Student: The target is the Initiator Rep protein WH1 domain-containing protein.

Target sequence: MTHNTFSIDSVNFDGLSKNELSLFFAVLTRMHHLRTTSVVFNFDELTWLTNDLEDDASIDDIIPETLADLSRTNITYDLGEGKARHDFFTRATTVDDQRIVSIQLNPDFEFLVQVDASKWKQQS

Starting minibinder: SRREDLARRARRLLRENPESALGAIDYERLREVVEAAEELGEGDDEPEVQFVEFMIRAAEAWAAR

Structure prediction before any mutation:
């Protein structure tokens, strides 16, 4: 069994654009608030959660690009045996025809959202 | 202390990034981080401190862009 042993001090955000950081921030805040590693946003919520991009940018065009960048987002950190690279989200996709986004946090990072069995519903 | 350091960093972010510069949504997000940092107290668990620190580091990286 491989233990998840990374230090918060070793996390490096240098590979993330401003838009990726904004969405990352909003997604993690919601996951932490709900004590969950899986969240759903509709496109309107994502529009409200991002700073206005360029004045002429279309929201319908921006969301797919942001999700593609977010799907490729990773965090590089030292794990004692050299640097490791892990995807921060294991899923960041649209659900066809519903104009929603489904985002799944990599379970290796669930400690960031403080999953607490006493404060969230249990599942067998 | 670590908690006092996090609160100072969060307040600096808010001071340096006023609502007129960020817009309402980004400013509200930053205020949530500042509030979380200021609410860190003697009773809060290490995981809550780690979350606040992680979010402050992400906000610092965001502001530097």
């Amino acid at each position: 069994m491989t233990h998840n042993t990374f230090s918060i001090d070793s996390v490096n955000f240098d590979g993330l654009s401003k838009n990726e950081l904004s969405l990352f921030f909003a997604v993690l805040t919601r996951m932490h608030h709900l004590r969950t590693t899986s969240v759903v946003f509709n496109f309107d919520e994502l529009t409200w959660l991002t700073n206005d991009l360029e004045d002429d940018a279309s929201i319908d065009d921006i969301i797919p690009e942001t999700l593609a960048d977010l799907s490729r987002t990773n965090i590089t950190y030292d794990l004692g045996e050299g640097k490791a690279r892990h995807d921060f989200f294991t899923r960041a996709t649209t659900v066809d025809d519903q104009r929603i986004v489904s985002i799944q946090l990599n379970p290796d990072f669930e400690f960031l959202v403080q999953v607490d069995a006493s404060k969230w519903k249990q599942q067998s | 202390s670590r908690r006092e350091d996090l609160a100072r960093r969060a307040r600096r972010l808010l001071r340096e990034n006023p609502e007129s510069a960020l817009g309402a949504i980004d400013y509200e997000r930053l205020r949530e981080v500042v509030e979380a940092a200021e609410e860190l107290g003697e009773g809060d668990d290490e995981p809550e401190v780690q979350f606040v620190e992680f979010m402050i580091r992400a906000a610092e990286a965001w502001a530097a862009r």

Tutor: All structures and binding changes here are computed predictions, and none has been checked by experiment.

Student: What does p.Phe51Leu do? The binder's Phe51 rests against target His32.

Tutor: Predicted binding is about unchanged, so the starting design remains the parent. Leu51 meets target Leu112 and Val115 instead, and the binder shifts. The new contacts may offset those lost.

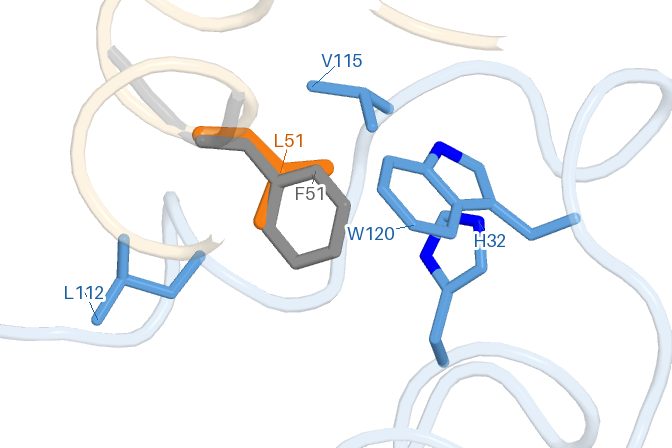
Binder p.Phe51Leu near target His32, Leu112 and Val115, with the old binder overlaid on the new pose (old side chain gray, new orange, target residues blue). In every panel, a dashed line is a polar contact in that particular model; the text follows the consensus of the predictions, so the two can differ.

Student: And p.Ala59Phe? Binder Ala59 only grazes target Phe25.

Tutor: This is predicted to improve binding, and the design becomes the parent. Phe59 lies against target Phe25, probably covering nonpolar surface that a methyl group can hardly reach.

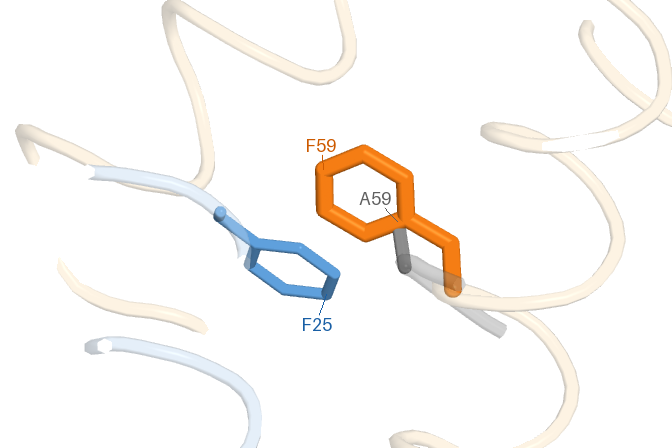
Binder p.Ala59Phe beside target Phe25.

Student: What about p.Ala61Leu, where the binder's alanine touches target Phe13?

Tutor: The predicted effect is negative, so Ala61 stays. Leucine still touches Phe13, but contacts elsewhere rearrange, including the loss of those with target Leu49. The extra bulk may disturb an already close fit.

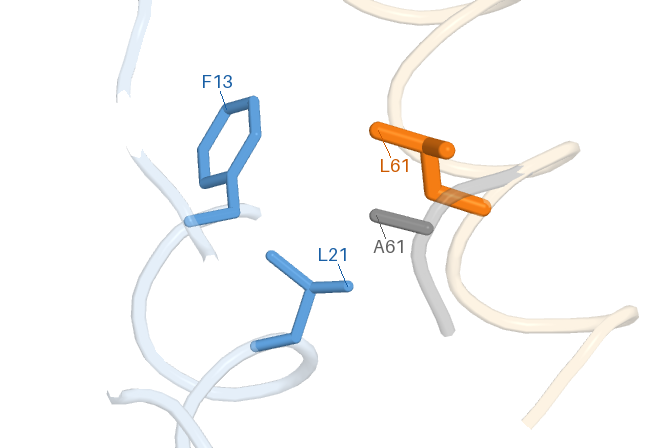
Binder p.Ala61Leu with target Phe13 and Leu21.

Student: Binder Trp62 lies against target Lys18, Leu21 and Phe25. How does p.Trp62Asp fare?

Tutor: It is predicted to impair binding severely. No reliable bound arrangement emerges, so new contacts cannot be described. A short, charged side chain presumably cannot replace a broad ring on this largely nonpolar patch.

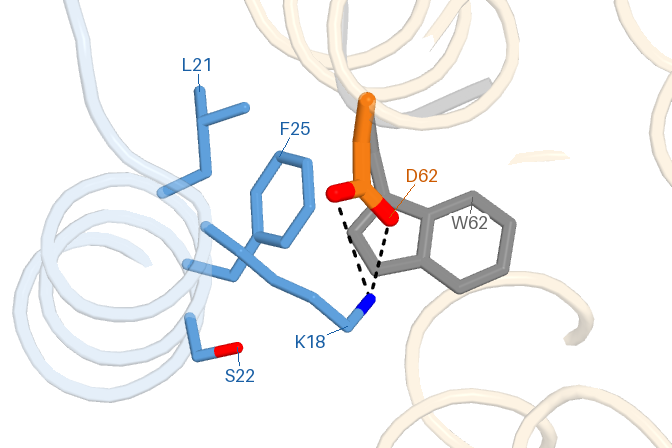
Binder p.Trp62Asp with target Lys18, Leu21, Ser22 and Phe25.

Student: And p.Arg57Asn? Binder Arg57 touches target Ile8 and forms a salt bridge with Asp9.

Tutor: The replacement is predicted to impair binding. Asn57 only brushes target Ile8 and Phe13. Lost charge pairing, lost packing or both could be responsible.

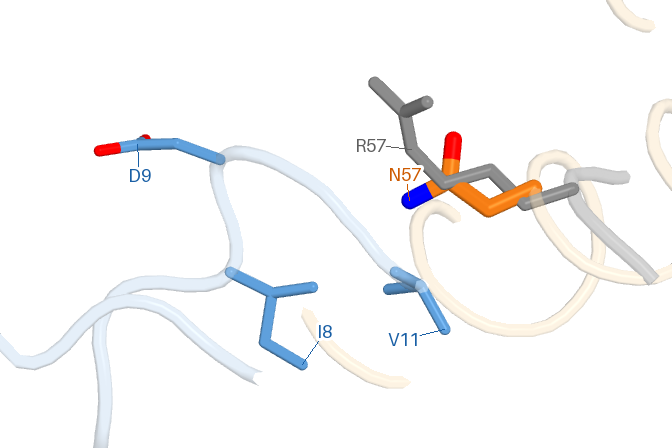
Binder p.Arg57Asn near target Ile8, Asp9 and Val11.

Student: What happens with p.Arg57Ile, replacing that same arginine?

Tutor: The predicted effect is neutral, and the parent keeps Arg57. Isoleucine gives up the salt bridge but leans on target Val11. Set beside asparagine, this suggests that nonpolar packing can make up for the charge pair.

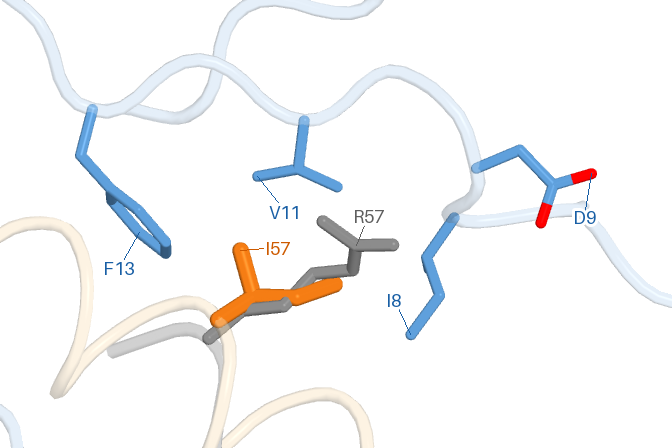
Binder p.Arg57Ile near target Ile8, Asp9, Val11 and Phe13.

Student: In the binder's second helix, Arg29 touches target Phe25 and Ala26 and hydrogen-bonds to the Leu49 backbone. What of p.Arg29Phe?

Tutor: Its predicted effect is negative. Phe29 keeps both packing partners and adds target Thr29, but cannot form the hydrogen bond. The rigid ring may fit awkwardly, though the contacts do not settle the cause.

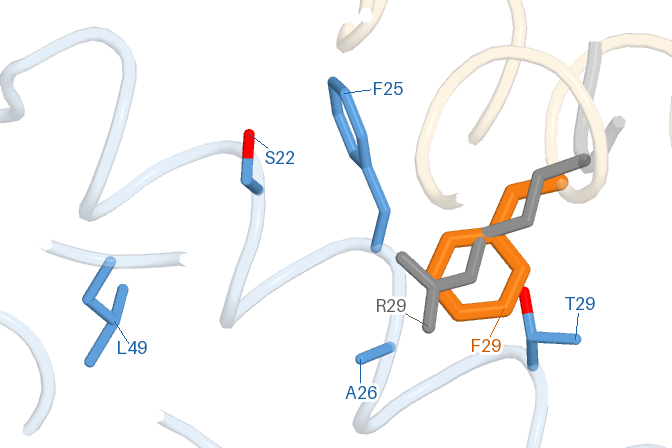
Binder p.Arg29Phe with target Phe25, Ala26, Thr29 and Leu49.

Student: How does p.Phe51Leu do in this parent, where Phe51 touches target Leu28, His32 and Leu112?

Tutor: Here it is predicted to impair binding. Leu51 retains only Leu112. The ring is more widely engaged than in the starting design, which may be why the same replacement now has a cost.

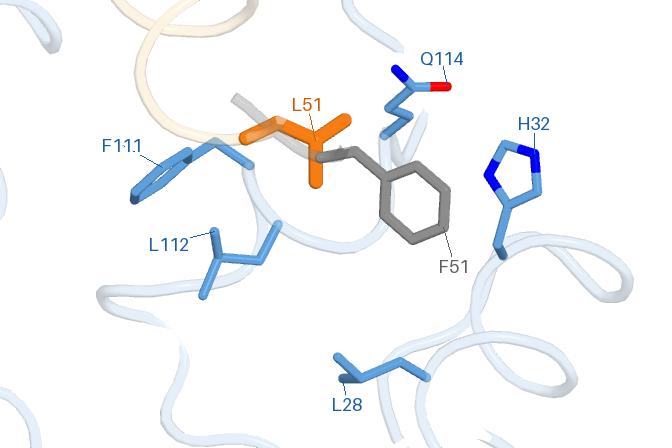
Binder p.Phe51Leu with target Leu28, His32 and Leu112.

Student: Binder Phe54 sits among target Ile8, Val11, Phe13, Phe24, Leu28, Phe88 and Leu112. What does p.Phe54Tyr do?

Tutor: The predicted effect is negative. Tyr54 keeps most of those neighbors, exchanging Leu112 for target Ile75. Its hydroxyl may be poorly accommodated in so nonpolar a pocket.

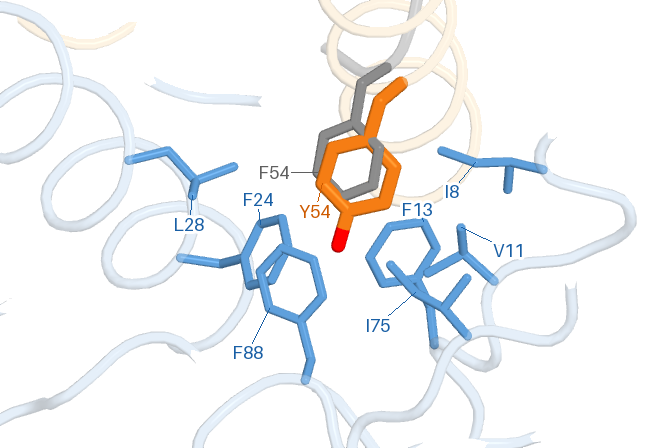
Binder p.Phe54Tyr among target Ile8, Phe13, Phe24, Ile75 and Phe88.

Student: And p.Arg29Ile? The binder's arginine still contacts target Phe25, Ala26 and the Leu49 backbone.

Tutor: That is predicted to improve binding, giving a new parent with Ile29 and Phe59. Ile29 keeps Phe25 and Ala26 without the hydrogen bond, while binder Ile25 gains target Trp48 and binder Met55 gains Phe25. The bond thus seems dispensable, and a compact nonpolar side chain probably fits better than a ring.

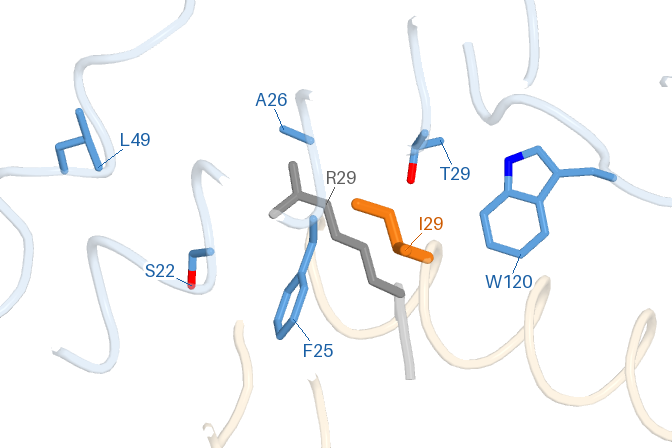
Binder p.Arg29Ile with target Phe25, Ala26 and Leu49.

Student: What does p.Phe54Tyr do alongside Ile29? Binder Phe54 has the same pocket neighbors as before.

Tutor: This time predicted binding hardly changes, and Phe54 stays. Tyrosine contacts target Ile8, Val11, Ile75 and Leu112. Any cost of the hydroxyl seems to depend on the parent, for reasons the contacts leave unclear.

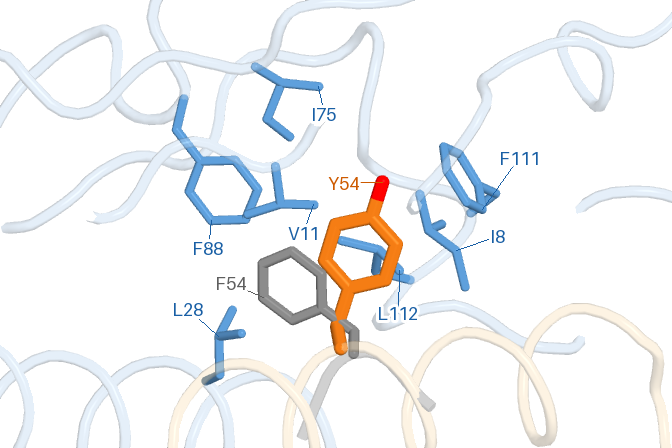
Binder p.Phe54Tyr among target Ile8, Val11, Ile75 and Leu112.

Student: And p.Phe54Asp, in that same pocket?

Tutor: The predicted effect is strongly negative, and the binder cannot be placed with any certainty. Burying a carboxylate among nonpolar side chains probably costs it its water and offers nothing in return.

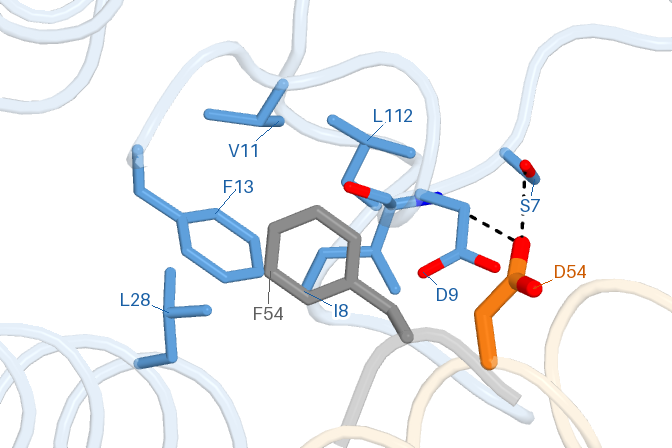
Binder p.Phe54Asp with target Ile8, Val11, Phe13, Leu28 and Leu112.

Student: Binder Met55 rests on target Phe25 and Leu28. How about p.Met55Glu?

Tutor: It is predicted to impair binding. Glu55 keeps Leu28 and hydrogen-bonds to target Thr29, but loses Phe25. The bond apparently does not repay the loss of methionine's nonpolar packing.

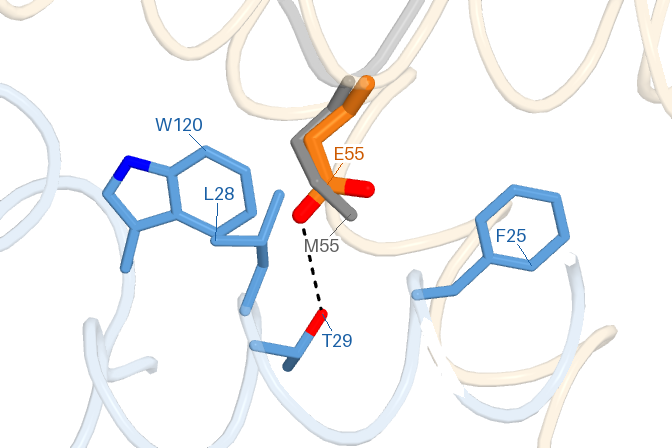
Binder p.Met55Glu with target Phe25, Leu28 and Thr29.

Student: What about p.Phe54Ile? The parent's ring still occupies the pocket around target Ile8, Phe24 and Phe88.

Tutor: This design is predicted to improve binding greatly and becomes the parent. Ile54 touches target Ile8, Phe24, Ile75, Phe88 and Leu112, giving up Val11, Phe13 and Leu28. Binder Gln50 gains a hydrogen bond to target Tyr77, and binder Arg57 and Ala61 reach target Val11 and Leu21, respectively. A smaller side chain that is still nonpolar may let the whole helix settle better.

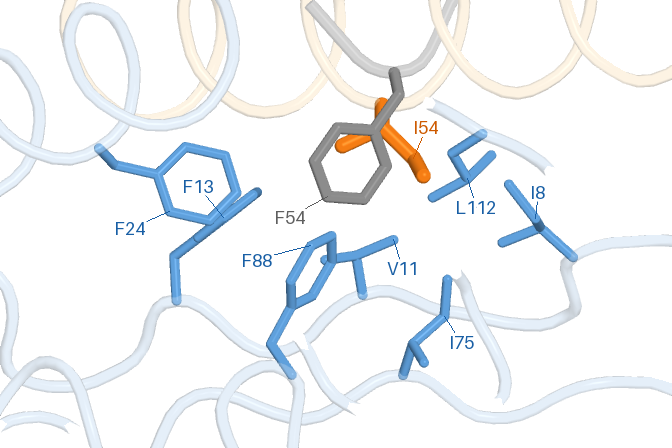
Binder p.Phe54Ile among target Ile8, Phe24, Ile75, Phe88 and Leu112.

Student: Binder Glu32 hydrogen-bonds to target His33. What follows from p.Glu32Thr?

Tutor: Predicted binding stays level, so the parent stands. Thr32 makes no lasting contact with the target, suggesting that the hydrogen bond contributes little.

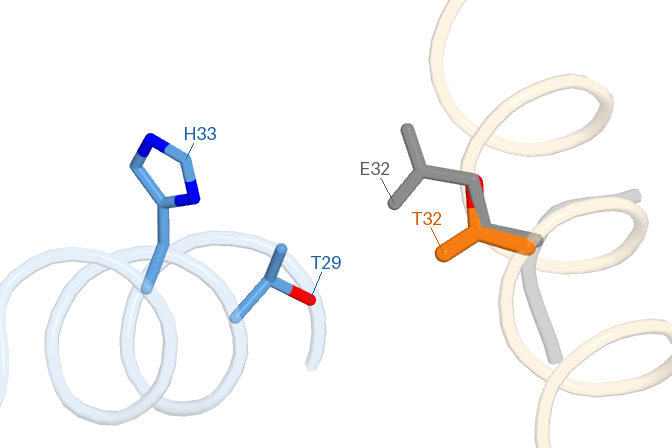
Binder p.Glu32Thr near target Thr29 and His33.

Student: And p.Phe59Met, where the binder's ring lies against target Phe25?

Tutor: The predicted effect is negative, and Phe59 is kept. Methionine also touches Phe25, so contact alone does not explain the difference. Two aromatic rings may pack more favorably than a ring and a flexible chain.

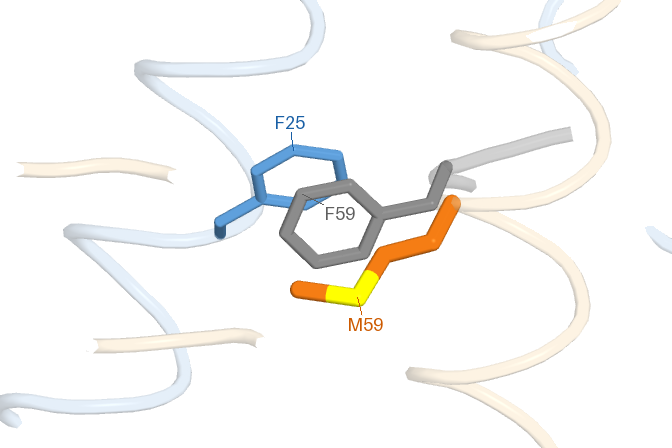
Binder p.Phe59Met beside target Phe25.

Student: What does p.Glu32His do, replacing the binder glutamate that bonds to target His33?

Tutor: No appreciable change in binding is predicted, and Glu32 remains. Like threonine, the new histidine finds no steady partner on the target, again suggesting a tolerant position.

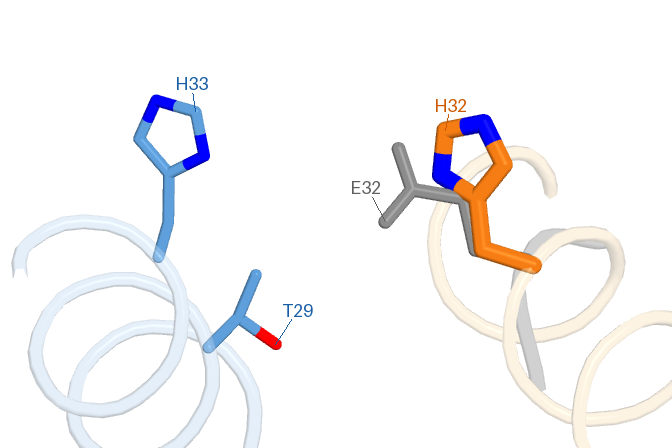
Binder p.Glu32His near target Thr29 and His33.

Student: Which design comes out best overall?

Tutor: The one carrying p.Arg29Ile + p.Phe54Ile + p.Ala59Phe, which is predicted to bind far better than the starting design.

Its sequence: SRREDLARRARRLLRENPESALGAIDYEILREVVEAAEELGEGDDEPEVQFVEIMIRAFEAWAAR

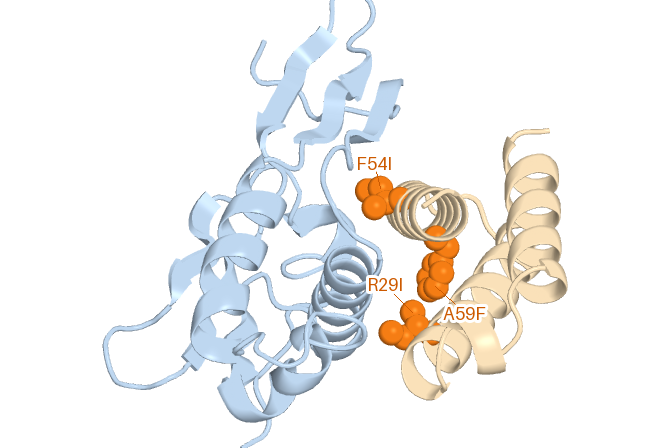
The whole final complex, with the target pale blue, the binder pale orange and the side chains that differ from the start as orange spheres.

Student: So what does this target want from a binder?

Tutor: The predictions favor a well-fitted nonpolar face, carried mainly by the binder's third helix. At binder position 54, isoleucine suits the pocket around target Ile8, Phe24 and Phe88 better than either ring tried. Around target Phe25, they favor aromatic Phe59 and Trp62, nonpolar Met55 and, from the second helix, compact Ile29. Binder position 51 is best kept aromatic and 61 small, while 57 accepts arginine or isoleucine and 32 tolerates change.

They disfavor acidic side chains at binder positions 54, 55 and 62, most strongly aspartate at 54 or 62. They also argue against phenylalanine at 29, asparagine at 57 and leucine at 61.